Tuning an antibody Fv against a DUF5655 domain

The surface this antibody covers is a patchwork of helices, strands and loops, with aromatic, aliphatic and charged side chains. It belongs to a DUF5655 domain-containing protein from Planctomycetia. Every structure and every conclusion about binding here comes from computation, not measurement.

The target: MIIHRISGQKRKTLIEFYEPFDAQTDTAKIALPAMQEFLRRLMEIEGPELYAFTSHYRLNFVASDSHTVPVIARVIPGCTPLADGSPSPLIHVIYPPNEDVGRDDRSWPLKTAESVDDAIALLFAAFRESAFSPYNPD

The starting Fv: VH: QVQLQQSGAELVKPGASVKLSCKASGYDDDDDIFYWVKQRPGQGLEWIGEIFPISGSINFNEKFKSKATLTVDKSSSTAYMQLSSLTSEDSAVYYCTRDDNLFYWGQGTLVTVSA VL: DIQMTQSPASLSVSVGETVTITCRASENMPYSLAWYQQKQGKSPQLLVYAGYFLGDGVPSRFSGSGSGTQYSLKINSLQSEDFGSYYCQHYSNGPWTFGGGTKLEIK

Predicted complex (target, then binder):
């Protein structure tokens, strides 16, 4: 899959953006490398050619070089509770199910993956089901 | 190093207008969004609106749509907010922030509306 | 709009205690929550974003947790510099909203 970081975010690649800094929490040091691996794996497989931007660590896929166009799907890093003694990364995928709710992500379907492979499957399902799907069926 | 430098305190009369500024420096992404937030004394925080520097697009909290005008000068990386028809309800500290994934905030500008 | 119910509104506690502040949203939040500290006369400072990630330079005694509609900020072994006000903020699409705040005072 070819992913273009939008030209408005010009200093870092997406993988560099998700590099945890040293003072970061234990939670982030688990969650952010999973986002990096997710991105590396996406770039190795067949898929749509899309643009992406980041906002508040959320990864947004869009059809054009702009942060003001409709979001096709959004990927959110997460983690299981540290209190369990063996925290693990989570990757959440949300998408607009129709144009009427396309700006209000509170009503978007949310799915959670416990592995990179499952996250990729969720993302491609979101690409097909999104109101702004790159797979436009005519 | 990233900084948001806001303009100085304002003492104004009811019915006047005021223009506040927020200058960004040290940012890697000069095209990132500017956000404005209001805080009245002893009260919580309210989002006013946002402006996208590349397109000039603006989203408002509907409460502030007739009160505030947002602009940006990309060449100086400076955002502006004009508040019109000032009343005592507009007396507050006004913050600018940016969505550079680290949630940087300016130091705030105190606006005092006094008859 | 999402209603953000923050509790407690105030606490009177001693240095060395552990404090938990909660924020409840009226609707599901897909990990789009930040926590801020505001000391009197200062701008808000980021503590936690996306529910659990510490901001740069934030001490490890701060931690965020939660998902969906309920999130918490925990302060372990409270220090004298931790007194002030704390706010949660929702930053999904649509209007950003803030919790009503929690004032943390010395007992």
């Amino acid at each position: 899959m070819i992913i273009h970081r939008i030209s408005g975010q010009k200093r870092k690649t997406l993988i560099e953006f998700y590099e945890p800094f040293d003072a970061q929490t234990d939670t982030a040091k688990i969650a952010l490398p999973a986002m990096q691996e997710f991105l590396r794996r996406l770039m190795e497989i067949e898929g749509p050619e899309l643009y992406a931007f980041t906002s508040h660590y959320r990864l947004n896929f869009v059809a054009s070089d702009s942060h003001t166009v409709p979001v096709i799907a959004r990927v959110i890093p997460g983690c299981t509770p540290l209190a369990d003694g063996s925290p693990s990364p989570l990757i959440h995928v949300i998408y607009p199910p129709n144009e009427d709710v396309g700006r209000d992500d509170r009503s978007w379907p949310l799915k959670t993956a416990e592995s990179v492979d499952d996250a990729i499957a969720l993302l491609f399902a979101a690409f097909r089901e999104s109101a702004f799907s790159p797979y436009n069926p005519d | 190093q990233v900084q948001l430098q806001q303009s100085g305190a304002e003492l104004v009369k009811p019915g006047a207008s005021v223009k506040l500024s927020c200058k960004a420096s040290g940012y890697d992404d000069d095209d990132d969004i500017f956000y404005w937030v209001k805080q009245r004394p002893g009260q919580g925080l309210e989002w006013i609106g946002e402006i996208f520097p590349i397109s000039g697009s603006i989203n408002f909290n509907e409460k502030f749509k007739s009160k505030a005008t947002l602009t940006v000068d990309k060449s100086s990386s400076t955002a502006y907010m004009q508040l019109s028809s000032l009343t005592s309800e507009d007396s507050a500290v006004y913050y600018c922030t940016r969505d550079d994934n680290l949630f940087y905030w300016g130091q705030g500008t105190l606006v005092t509306v006094s008859a | 709009d999402i209603q953000m119910t923050q509790s407690p509104a105030s606490l009177s506690v001693s240095v060395g205690e552990t404090v938990t502040i909660t924020c409840r949203a009226s609707e599901n939040m897909p990990y789009s929550l930040a926590w801020y500290q505001q000391k009197q006369g200062k701008s808000p400072q980021l503590l936690v974003y996306a529910g659990y990630f510490l901001g740069d330079g934030v001490p490890s005694r701060f931690s965020g947790s939660g998902s969906g509609t309920q999130y918490s900020l925990k302060i372990n072994s409270l220090q004298s510099e931790d007194f002030g006000s704390y706010y949660c903020q929702h930053y999904s699409n649509g209007p950003w909203t803030f919790g009503g705040g929690t004032k943390l005072e010395i007992k």

Numbering is sequential along each chain. Binder residues are marked heavy or light, and all others are the target's. Each mutant is built on the running best and compared with it. Changes come in groups, so no single one can take the credit or blame.

1. Heavy F52Y in CDR-H2, with heavy N101Y and F103V in CDR-H3, gives a poorer predicted binder. Originally heavy F52 lies against H67 and T68, heavy N101 touches F17 and hydrogen-bonds to the H56 backbone, and heavy F103 rests on H56. The mutant cannot be placed reliably, so the cause stays open.

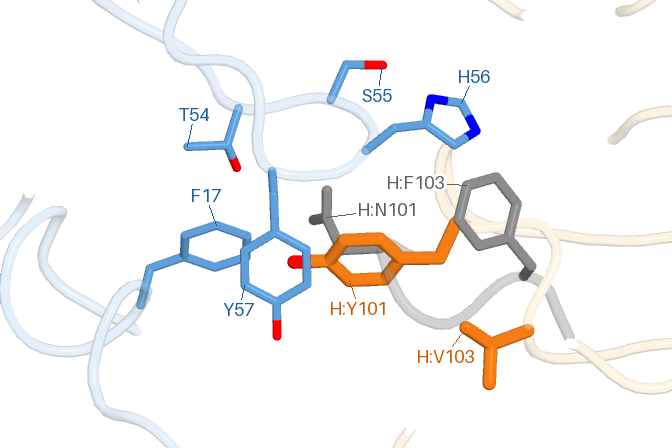
Heavy N101Y and F103V on the earlier pose near F17 and H56, with old side chains gray, new ones orange and target residues blue. The close-ups each come from a single predicted structure, whose polar contacts are dashed; a bond that most other predictions lack is treated as absent in the text.

2. Heavy Y35R in CDR-H1, light Y49A in the framework and light S92T in CDR-L3 leave predicted binding about level. Light A49 gives up the tyrosine's hydrogen bond and packing with Y57, while light T92 trades a hydrogen bond to D105 for packing on D105 and R106. Heavy 35 contributes little contact either way. We keep the starting design.

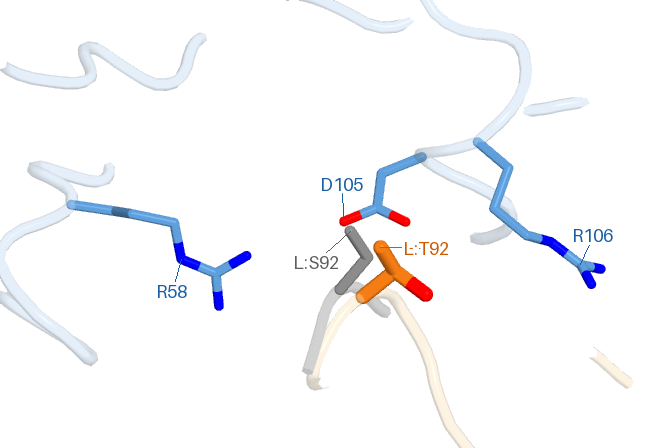
Light S92T beside R58, D105 and R106.

3. The calculation favors heavy D31V in CDR-H1, heavy N101D and light F53I in CDR-L2, and all are carried forward. Heavy V31 lets go of G8, and heavy D101 keeps F17 but loses the H56 backbone bond. Light I53 leaves T27, A28, A31 and P77 to sit on L32 and Y57. A compact hydrophobe may fit better there, though the contacts alone hardly explain the gain.

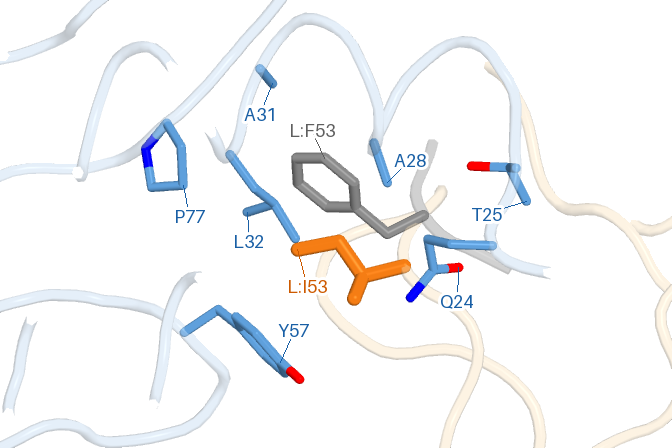
Light F53I among A28, A31, L32, Y57 and P77.

4. Heavy D101N with light A50K in CDR-L2 is strongly disfavored by the calculation. Heavy D101 had rested on F17, light A50 had grazed H56, and now no trustworthy pose emerges. Since the starting design accommodates the asparagine, suspicion falls on the long, charged lysine.

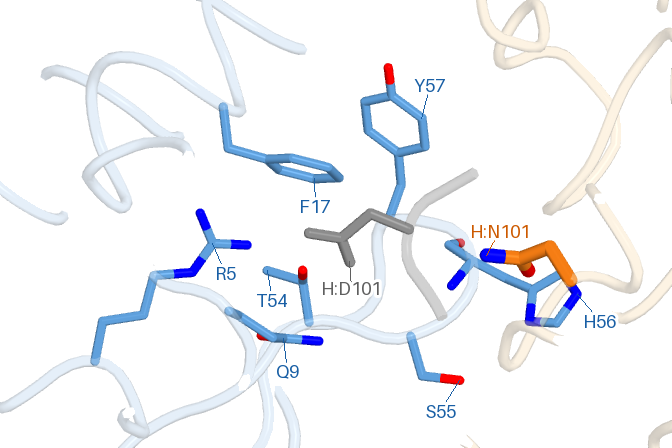
Heavy D101N on the earlier pose near F17, T54 and H56.

5. Heavy V31I and light A50E are predicted to destabilize the complex severely. Heavy V31 had no lasting contact to lose, and again the placement is uncertain. Both charges at light 50 now accompany large losses, which suggests limited room beside H56.

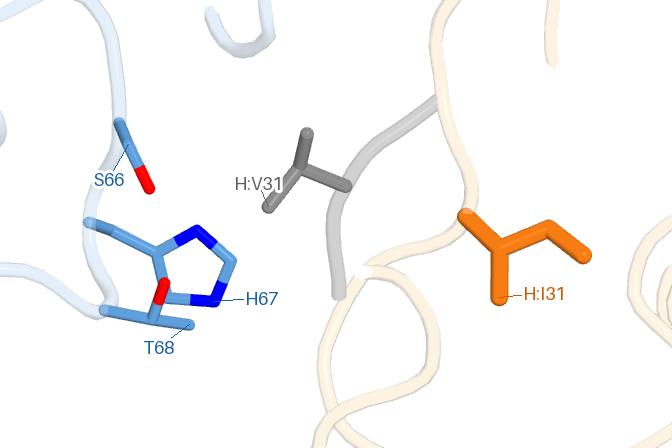
Heavy V31I on the earlier pose near S66, H67 and T68.

6. Heavy F103Y with light Y91N in CDR-L3 makes a much poorer predicted binder. Heavy F103 had no stable contact here, but light Y91 packed against H56 and R58 and hydrogen-bonded with both. No dependable pose remains, plausibly because asparagine cannot replace the ring's broad surface.

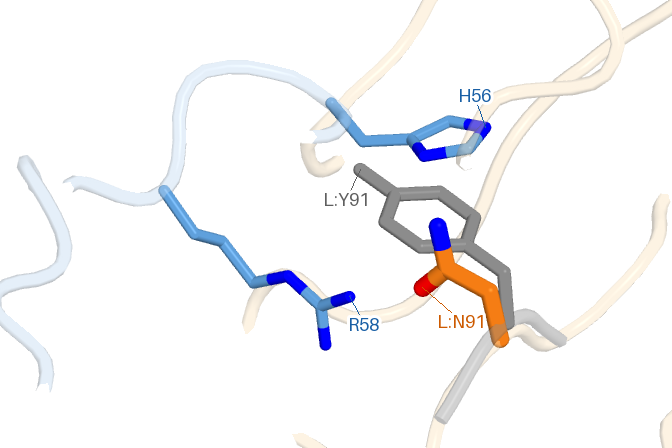
Light Y91N on the earlier pose beside H56 and R58.

7. Light P30I in CDR-L1 and light S92R are predicted to stabilize the complex, giving a new running best. The proline touched only L110, whereas isoleucine also reaches I76 and the target's H92, adding nonpolar cover. The arginine turns a glancing contact into a salt bridge with D105 and lies along R106.

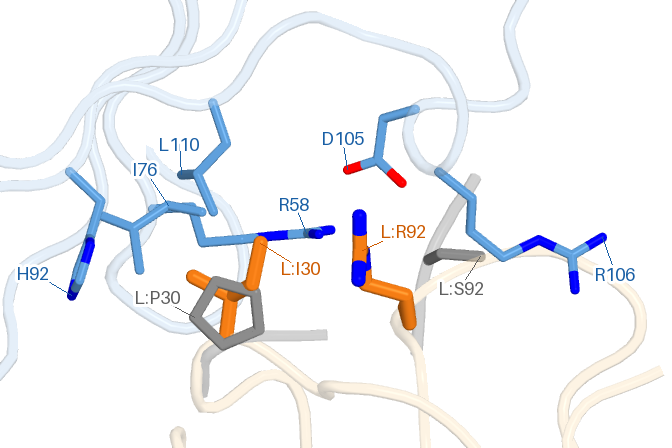
Light P30I and S92R with target I76, H92, L110, D105 and R106.

8. Heavy L102S in CDR-H3, light E27Y in CDR-L1 and light I53F are disfavored by the calculation. Heavy 102 loses a faint touch on H56. Light Y27 packs on R106 and bonds to its backbone, but forfeits the salt bridge. Light F53 adds A28 and P77 while neighboring light Y52 loses A31, so the rings may compete for space.

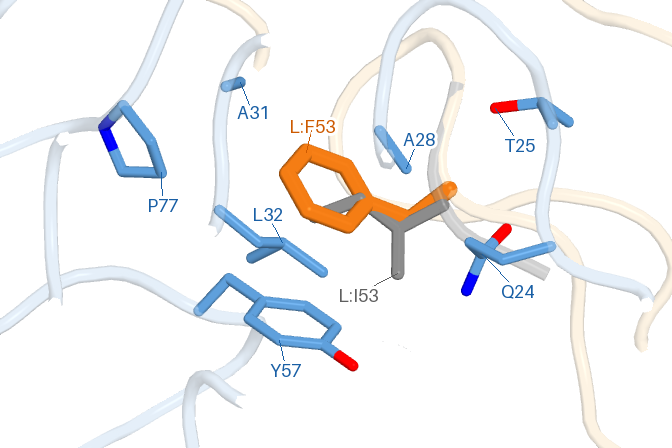
Light I53F near A28, A31, L32, Y57 and P77.

9. With light Y31R in CDR-L1 and light Y52W and L54F in CDR-L2, we get a far poorer predicted binder. Light Y31 had covered G78 and H92 and bonded to the C79 backbone. Light Y52 had lain across T27, A28, A31 and G78, and the backbone of light L54 had bonded to Q24. Larger side chains may crowd this area, but there is no credible pose to check.

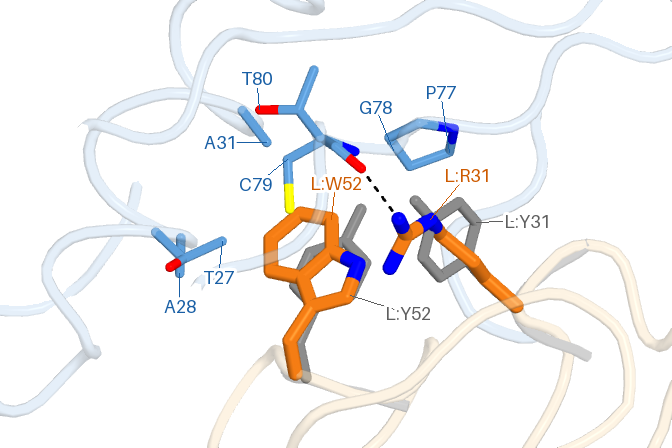
Light Y52W and Y31R near T27, A28, A31, G78 and C79.

10. Light Y31W and I53M are predicted to destabilize the complex. Tryptophan packs on I76 and G78 and hydrogen-bonds to H92, but loses the C79 backbone bond. Methionine keeps L32 and Y57 and adds Q24. The contacts offer no clear reason, though immobilizing a flexible methionine may carry a cost.

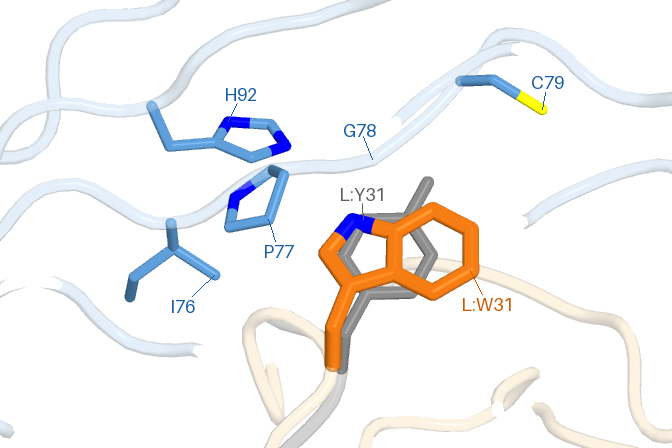
Light Y31W beside I76, G78, C79 and H92.

11. Heavy F52D, light Y52F and light N93S in CDR-L3 yield a better predicted binder, and we keep them. Heavy D52 exchanges packing on T68 for a hydrogen bond and packing with H67. Light F52 retains the ring's contacts without the hydroxyl's bonds to the P77 and G78 backbone, so those seem dispensable. Light S93 hydrogen-bonds to R106, where the asparagine bonded to D104. Elsewhere, heavy E50 gains a salt bridge with R103.

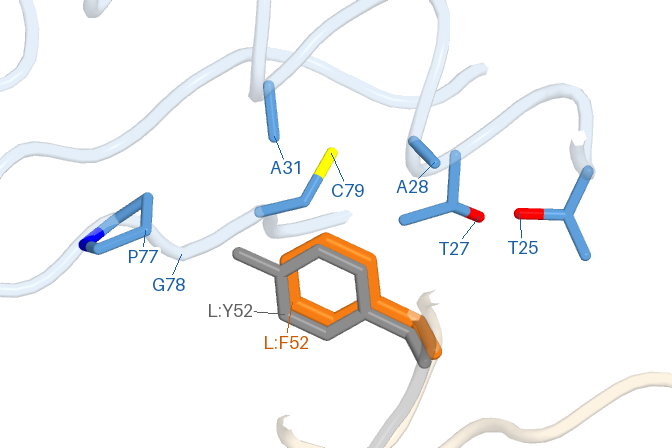
Light Y52F against T27, A28, A31, P77 and G78.

12. The calculation disfavors heavy D28T in CDR-H1, heavy D52K and light F52H. Heavy T28 loses a salt bridge with R11, although heavy D29 takes it over. Heavy K52 abandons H67 and brings positive charge near R103, whose bridge to heavy E50 disappears. Light H52 gains a hydrogen bond to T27 but loses A31 and G78. Repulsion and reduced packing could both contribute.

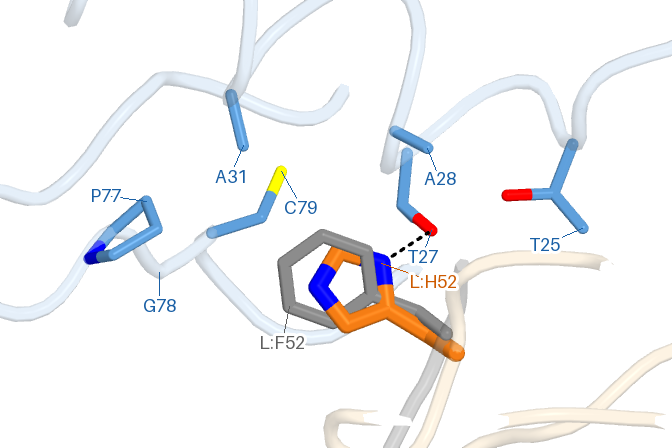
Light F52H near T27, A28, A31 and G78.

13. Heavy F103L and light Y31L make little difference to the predicted stability. Heavy L103 leaves H56, and light L31 only brushes P77, G78 and H92, without the C79 bond. New bonds from heavy D29 to K10 and R11 may compensate. The running best stands.

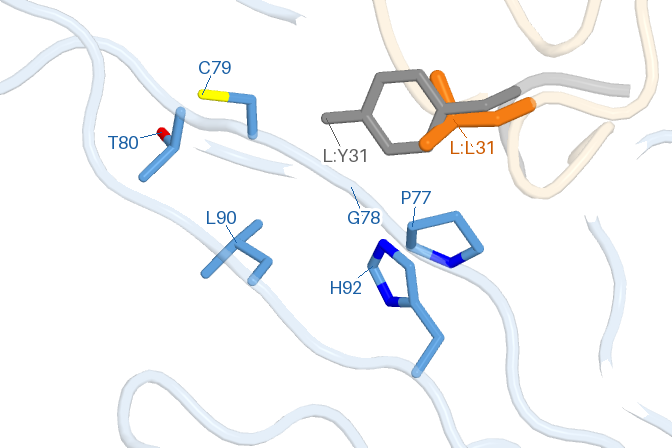
Light Y31L near P77, G78, C79 and H92.

14. Light N28V in CDR-L1, with light Y31Q and F52H, is a poorer predicted binder. Light 28 loses only a marginal contact with L110. Glutamine keeps G78 but not H92 or C79, and histidine touches C79 while again losing A31. Polar replacements may suit this patch less well.

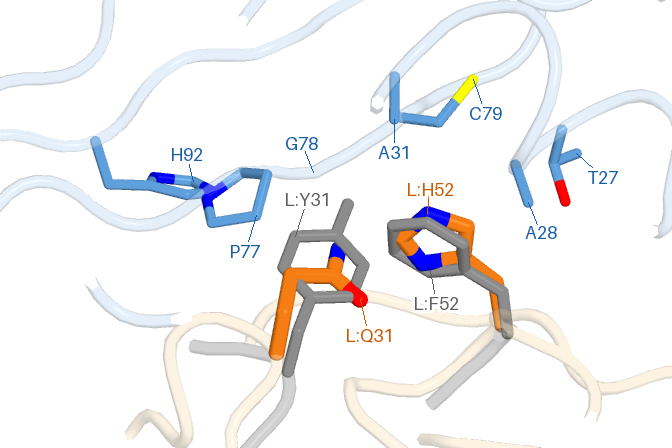
Light F52H and Y31Q near A28, A31, G78, C79 and H92.

15. Heavy S57Y in CDR-H2 and light W96Y in CDR-L3 are favored by the calculation and become the running best. The serine made no lasting contact, but heavy Y57 packs on R103, and aromatic rings generally pair well with arginine. Light 96 gives up its slight touch on R103. Light S93 gains a hydrogen bond to D104, while the heavy E50 salt bridge is lost.

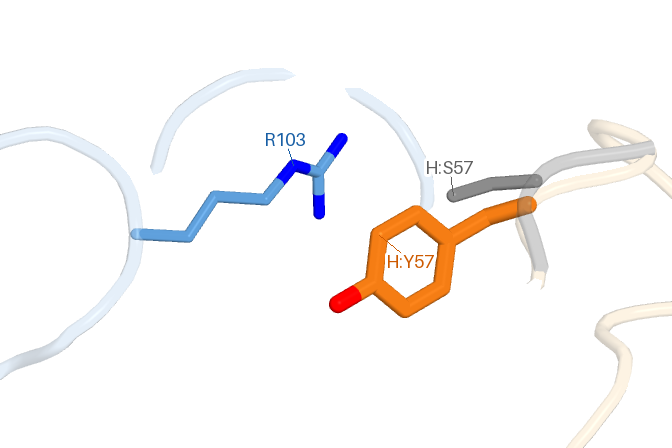
Heavy S57Y beside R103.

16. Heavy Y27W in CDR-H1, with light R92S and S93D, is predicted to destabilize the complex. Heavy W27 loses the tyrosine's packing on R11. Light S92 reduces the D105 salt bridge to a hydrogen bond. Light D93 bonds to the backbone of D104 and D105 but sets its negative charge beside theirs, a likely penalty.

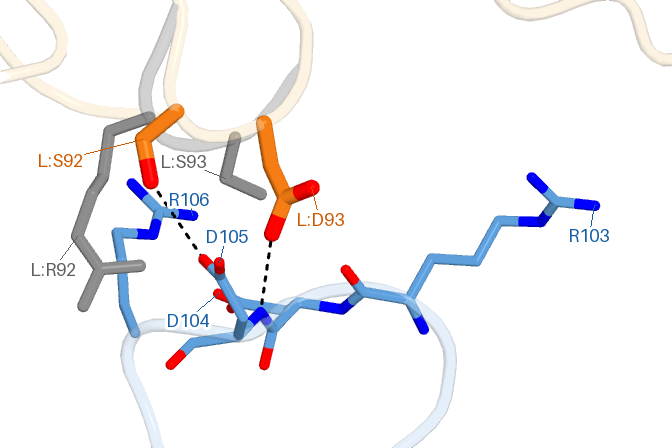
Light S93D and R92S along R103, D104, D105 and R106.

17. Heavy D52S and light F52A are heavily disfavored by the calculation. The serine loses the hydrogen bond to H67, and the alanine merely skims T27 and C79, giving up the ring's packing and the backbone bond to T25. The binder shifts, and heavy V31 and I54 also leave H67. These positions probably help hold the pose.

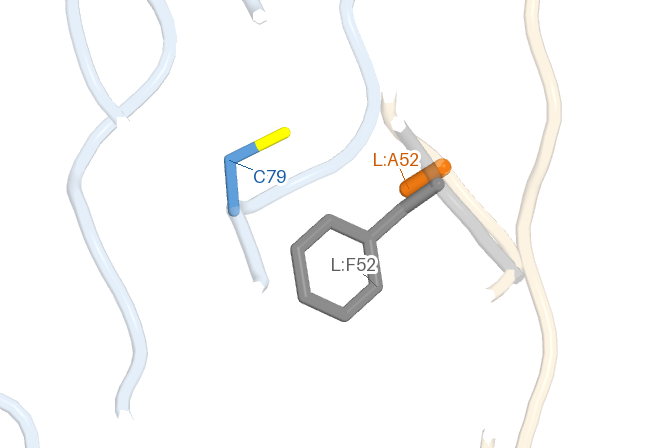
Light F52A near C79, with the old binder laid onto the new pose.

The best design overall is mutant 15, a far better predicted binder than the start, with a confidently modelled interface. It carries heavy D31V, F52D, S57Y and N101D, and light P30I, Y52F, F53I, S92R, N93S and W96Y.

Its sequence: VH: QVQLQQSGAELVKPGASVKLSCKASGYDDDVDIFYWVKQRPGQGLEWIGEIDPISGYINFNEKFKSKATLTVDKSSSTAYMQLSSLTSEDSAVYYCTRDDDLFYWGQGTLVTVSA VL: DIQMTQSPASLSVSVGETVTITCRASENMIYSLAWYQQKQGKSPQLLVYAGFILGDGVPSRFSGSGSGTQYSLKINSLQSEDFGSYYCQHYRSGPYTFGGGTKLEIK

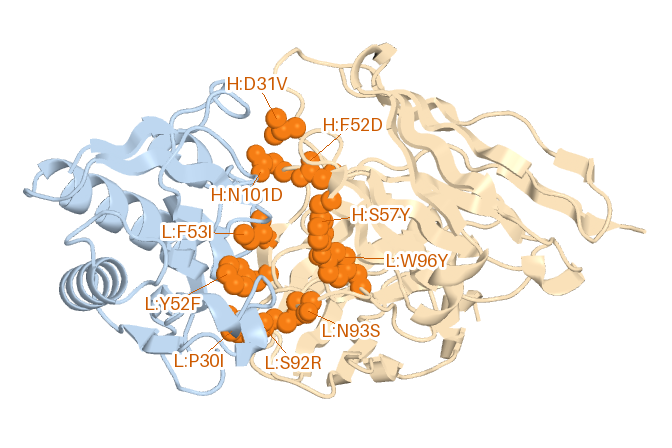
The final complex, with the target pale blue, the binder pale orange and side chains that differ from the start as orange spheres.

So what does this target want? Remembering that no change was tested alone, the predictions favor phenylalanine at light 52 over T27, A28, A31 and G78, flanked by isoleucines at light 53 on Y57 and light 30 on I76 and L110. Around H56, they favor keeping tyrosine at light 91 and alanine at light 50. Tyrosine suits light 31, although leucine appears tolerable.

On the charged stretch from R103 to R106, they favor matched partners: heavy Y57 on R103, light S93 at D104, light R92 at D105 and light E27 at R106. Aspartates at heavy 52 and 101 supply hydrogen bonds to H67 and T54.

The predictions argue against long, charged side chains at light 50, against histidine, tryptophan or alanine at light 52, and against like charges, whether lysine near R103 or aspartate near D104 and D105.